The starting design is a 65-residue helical minibinder that sits against a loop-rich surface of its target, the isochorismatase family protein YecD from Pseudomonadota.

Target sequence: MSSALLIIDMQVGLFNGPDQPHDGERILANIQQLIRRAREREIPIFAVRHTGPQGSPIEVGSAFWQLLPALELNPGTDILFDKRKPNAFHGTALAEQLRAGGIDELHIVGMKTQYCIDSTCRAAADLGFKPVLVADAHTCMDTPALPARAIIEHHNATLNGAFAKVSNAADVIF

Starting design: MSLEELYEELMRMMRDLYELFPEDKEEYNEYRKYVYERFKELLKDYDGDDDELFDLVFFFNFMLR

The binder's first helix lies along target Gly55, Ser56 and Pro57, and its second touches target Pro18 and Asp19. Its third sets Phe58, Phe59, Phe62 and Met63 against a patch that includes target Leu14, His50, Ile58 and Tyr115. All structures here are computed, and each outcome is an assessment of the predicted interface rather than a measurement.

What does Phe58→Trp do in the binder's third helix?

Prediction: The edit is expected to reduce affinity. Tryptophan meets target His50, Pro86 and Tyr115 just as phenylalanine does, so the larger ring finds no new partner. The contacts alone do not explain the decline.

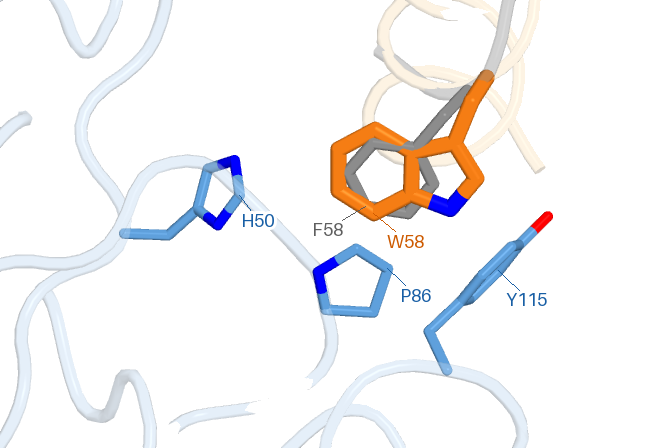
Phe58→Trp, with the old side chain in gray, the new one in orange, and target His50, Pro86 and Tyr115 in blue. The close-ups each come from a single predicted structure, whose polar contacts are dashed; the text goes by what most predictions agree on, which may be fewer bonds.

How does Met11→Glu fare in the first helix?

Prediction: The modelled interface deteriorates sharply. Methionine rests on target Gly55 and Ser56, whereas glutamate keeps only Gly55. A carboxylate is costly to pull out of water, and it probably gets little in return from this uncharged stretch of loop.

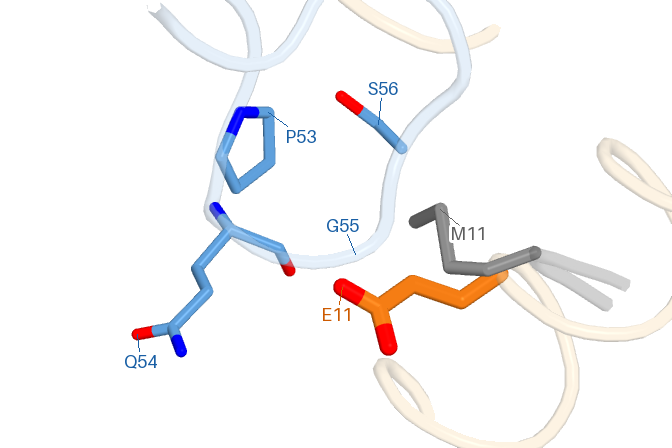
Met11→Glu beside target Pro53, Gln54, Gly55 and Ser56.

What happens with Phe59→Ile in the third helix?

Prediction: This mutant underperforms in silico. Isoleucine retains the ring's contacts with target Gly52, Pro53 and Ile58 but loses Ser56, suggesting that it fills the site less completely. A new contact between binder Phe21 and target Pro18 does not make up the difference.

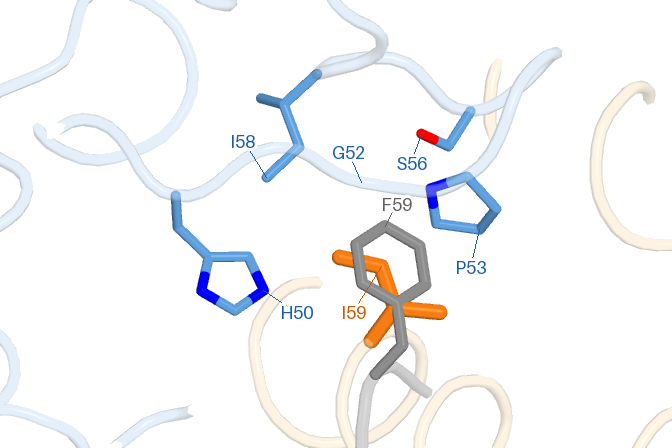
Phe59→Ile among target His50, Gly52, Pro53, Ser56 and Ile58.

And Phe59→Val?

Prediction: It is computed to be strongly unfavorable. Valine touches only target Pro53, giving up Gly52, Ser56 and Ile58. Although hydrophobic, it is probably too short to span the loop as phenylalanine does.

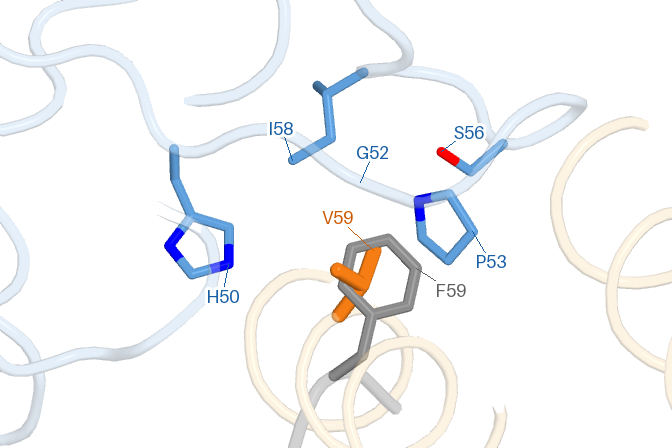
Phe59→Val with target His50, Gly52, Pro53, Ser56 and Ile58.

What is the effect of Arg15→Phe in the first helix?

Prediction: The edit is expected to hurt. Arginine donates a hydrogen bond to the backbone of target Gly55 and leans on Pro57. Phenylalanine cannot make that bond and lies against Ser56 and Pro57, where its rigid ring may be an awkward fit.

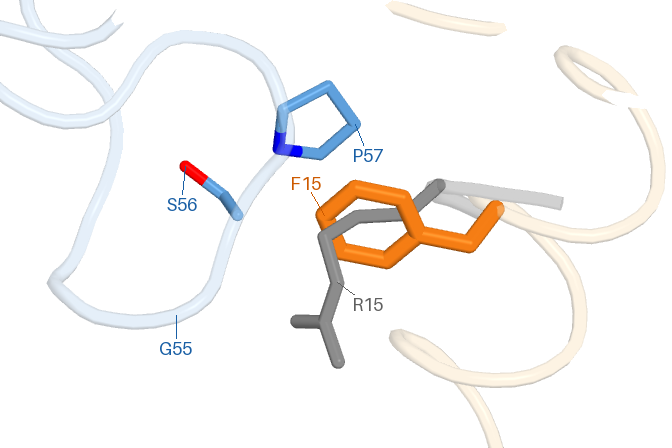
Arg15→Phe next to target Gly55, Ser56 and Pro57.

How does Arg15→Ile compare with the starting design?

Prediction: Computed affinity is essentially unchanged, and arginine stays. Isoleucine also trades the bond to target Gly55 for contact with Ser56 while keeping Pro57. That hydrogen bond therefore appears replaceable, at least by this side chain.

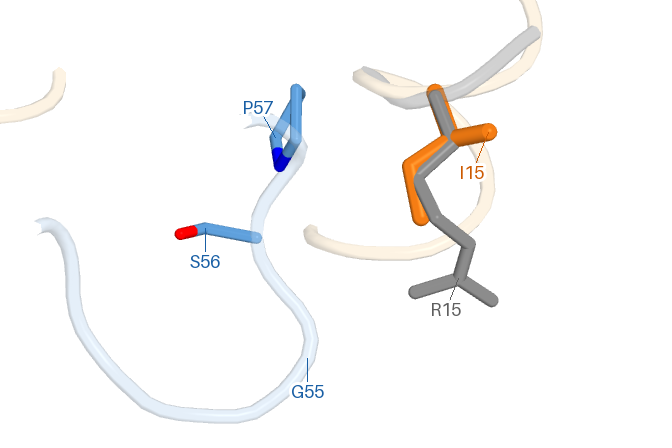
Arg15→Ile next to target Gly55, Ser56 and Pro57.

What comes of Phe58→Lys?

Prediction: Affinity is expected to fall steeply. The ring's packing against target His50, Pro86 and Tyr115 disappears, and the new positive charge lands near target Lys85. Lost packing and charge repulsion probably both contribute.

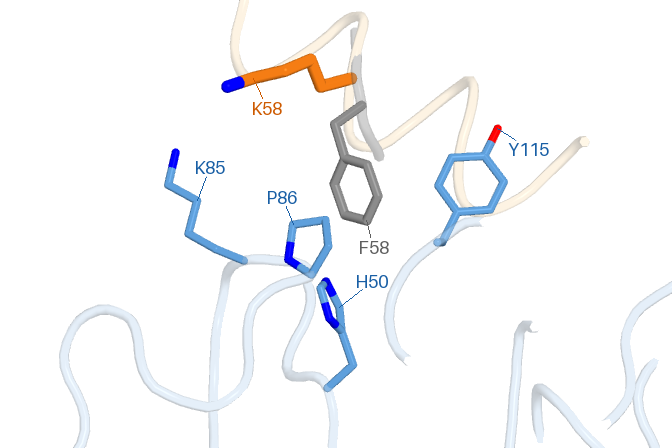
Phe58→Lys with target His50, Lys85, Pro86 and Tyr115.

How does the interface respond to Met63→Phe in the third helix?

Prediction: It deteriorates in the model. Phenylalanine keeps target Leu14 and Ile58 but loses Pro57, while neighboring binder Phe62 loses target His50 and Cys116. The ring may disturb a fit that flexible methionine allows, and a new salt bridge from binder Asp51 to target Lys85 does not compensate.

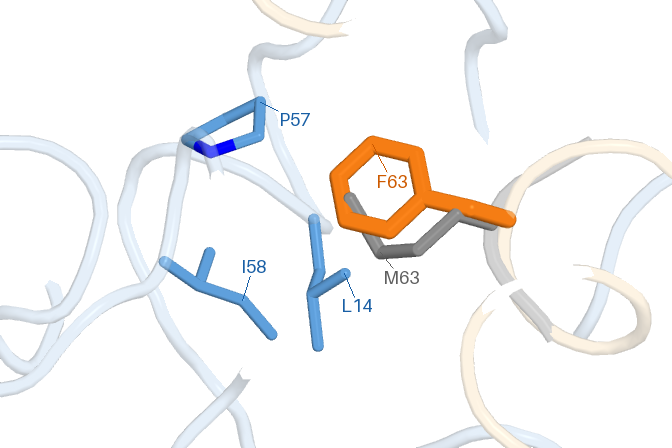
Met63→Phe against target Leu14, Pro57 and Ile58.

What about Arg65→Asn at the binder's C-terminus?

Prediction: The edit is expected to enhance affinity, making this the best design so far. Arginine only grazes target Asp142, Thr143 and Pro144, whereas the shorter asparagine settles against Thr143. Elsewhere, binder Phe21 gains contact with target Gly17 and Pro18, so some of the benefit may come from a shift in how the binder sits.

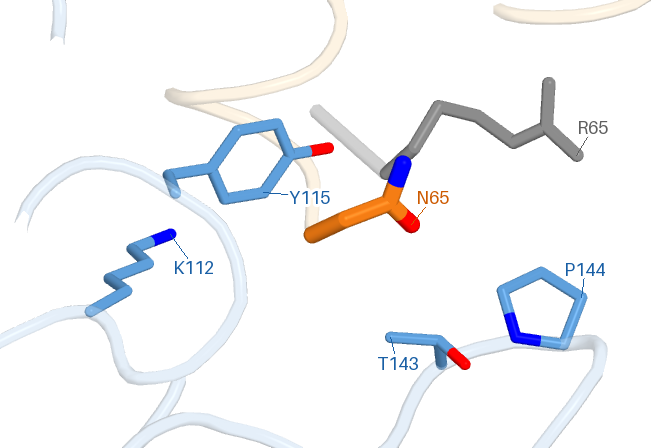
Arg65→Asn near target Lys112, Tyr115, Thr143 and Pro144.

With Asn65 in place, what does Arg15→Met do?

Prediction: It is computed to be unfavorable. Methionine gives up arginine's hydrogen bond and packing at target Gly55 and lies on Ser56 and Pro57. The tolerated isoleucine has those same partners, so contacts alone cannot account for the differences at this position.

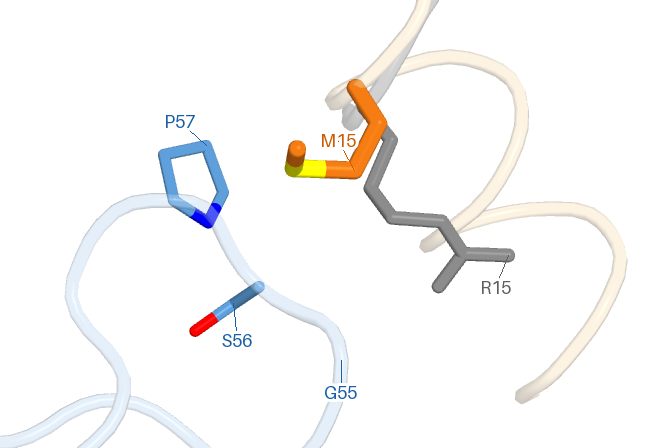
Arg15→Met alongside target Gly55, Ser56 and Pro57.

How does Phe59→His fare?

Prediction: In silico, it underperforms the best design so far. Histidine keeps target Pro53, Ser56 and Ile58 and adds a hydrogen bond to Ser56, but loses His50 and Gly52. Broad nonpolar coverage seems to be worth more here than the added bond.

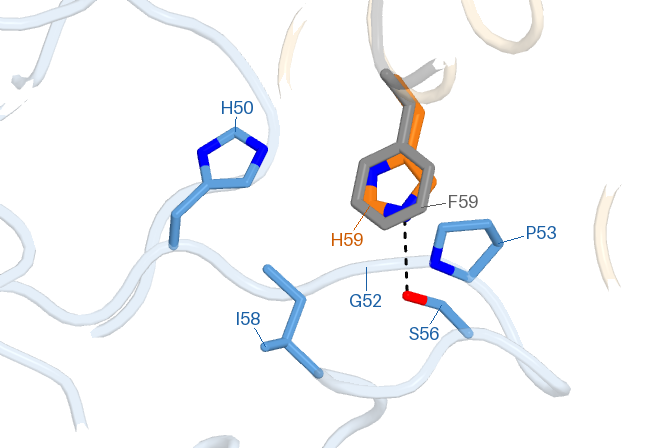
Phe59→His among target His50, Gly52, Pro53, Ser56 and Ile58.

What follows from Met14→Leu in the binder's first helix?

Prediction: The modelled interface improves, and the edit joins Asn65 in the best design so far. Both side chains rest on target Pro57, so the contacts offer no clear explanation. Leucine is less flexible and may present a steadier surface to the proline ring.

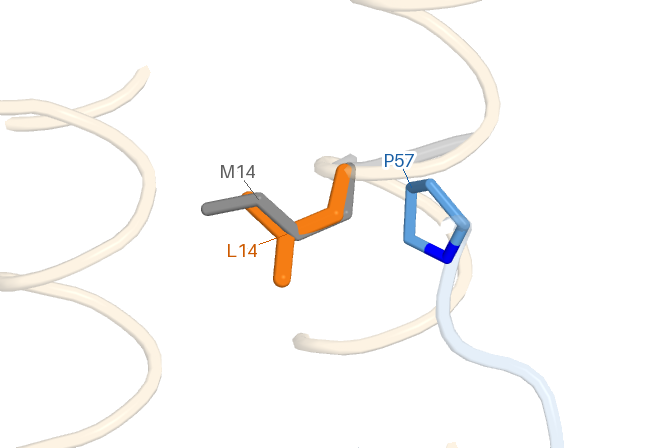
Binder Met14→Leu against target Pro57.

On that background, what does Phe59→Trp do?

Prediction: It is expected to hurt considerably. Tryptophan keeps target Gly52, Pro53 and Ser56 and reaches Pro57, but loses His50 and Ile58. Binder Arg15 also stops packing against target Gly55. The larger ring probably cannot occupy phenylalanine's seat.

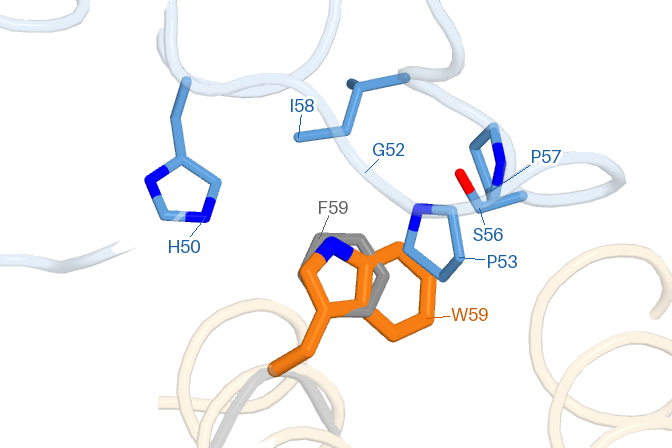
Phe59→Trp with target His50, Gly52, Pro53, Ser56, Pro57 and Ile58.

What happens with Phe59→Leu?

Prediction: This mutant underperforms by a wide margin in silico. Leucine holds on to target Pro53 alone, suggesting that hydrophobicity cannot replace the flat ring's shape. The binder's first helix also suffers: Met11 loses target Pro53, Leu17 loses target Pro18, and Tyr18 loses its hydrogen bond to the backbone of target Gly13.

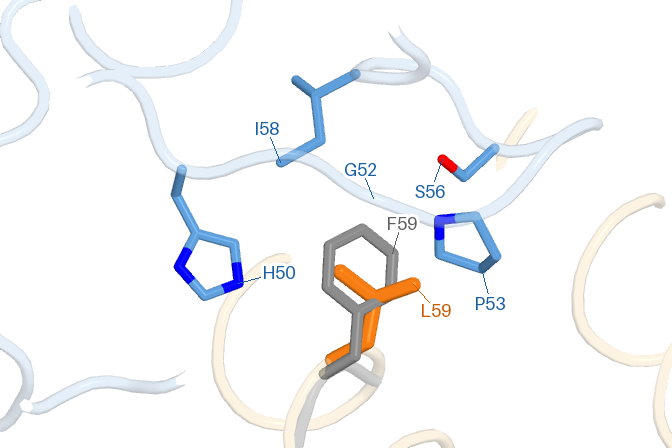
Phe59→Leu beside target His50, Gly52, Pro53, Ser56 and Ile58.

What is the effect of Pro22→Ser, in the loop after the first helix?

Prediction: The edit is computed to be unfavorable. Proline only brushes target Pro18, and serine makes no lasting contact. Yet binder Leu17 loses target Pro18, and target Asp19 loses both its salt bridge to binder Lys25 and its packing with binder Tyr28. Proline may stiffen the turn that positions these residues.

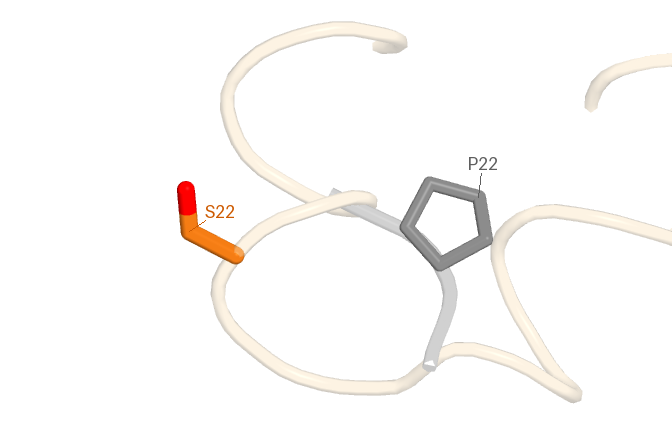
Pro22→Ser, with the old binder laid onto the new pose and no target residue close enough to draw.

And Phe21→Ala, in the same loop?

Prediction: It is expected to reduce affinity. Phenylalanine covers target Gly17, Pro18 and Phe64, which seem beyond the steady reach of alanine's methyl group. Binder Leu17 and Arg32 also lose target Pro18 and Pro144, respectively, although binder Asn65 gains a hydrogen bond to target Tyr115.

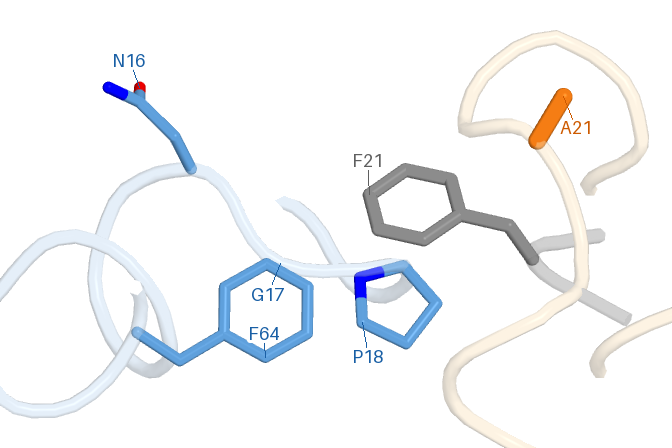
Phe21→Ala near target Asn16, Gly17, Pro18 and Phe64.

The best design overall carries Met14→Leu/Arg65→Asn, outperforms the starting design in silico, and has a confidently predicted interface.

Final design: MSLEELYEELMRMLRDLYELFPEDKEEYNEYRKYVYERFKELLKDYDGDDDELFDLVFFFNFMLN

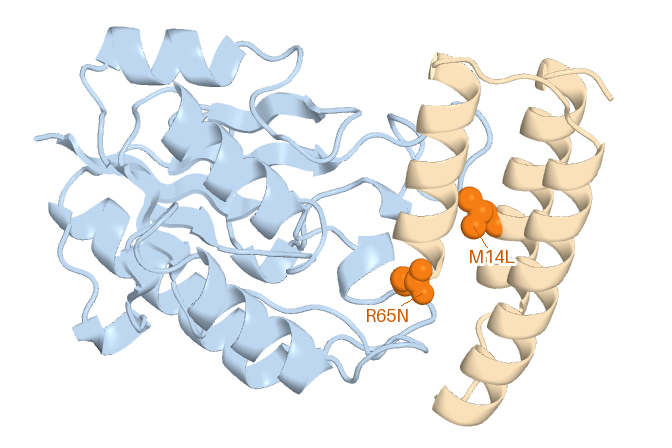
The final complex, with the target in pale blue, the binder in pale orange and the Met14→Leu/Arg65→Asn side chains as orange spheres.

What does this target want from a binder?

The predictions favor a closely fitted hydrophobic face on the third helix. Phenylalanine is preferred at 58, against target His50, Pro86 and Tyr115, and at 59, where aliphatic, polar and larger replacements all fall short. Flexible Met63 and the unedited Phe62 complete that face, with binder Asp55 pairing with target Lys85 nearby.

On the binder's first helix, the models favor Met11 and Leu14 against the target loop from Pro53 to Pro57, with arginine or isoleucine at 15, while Tyr18 bonds to the target backbone. They also favor an aromatic ring at binder position 21, proline at 22 and compact asparagine at 65. They argue against a negative charge at 11, a positive charge at 58, extra bulk at 58, 59 or 63, and phenylalanine or methionine at 15.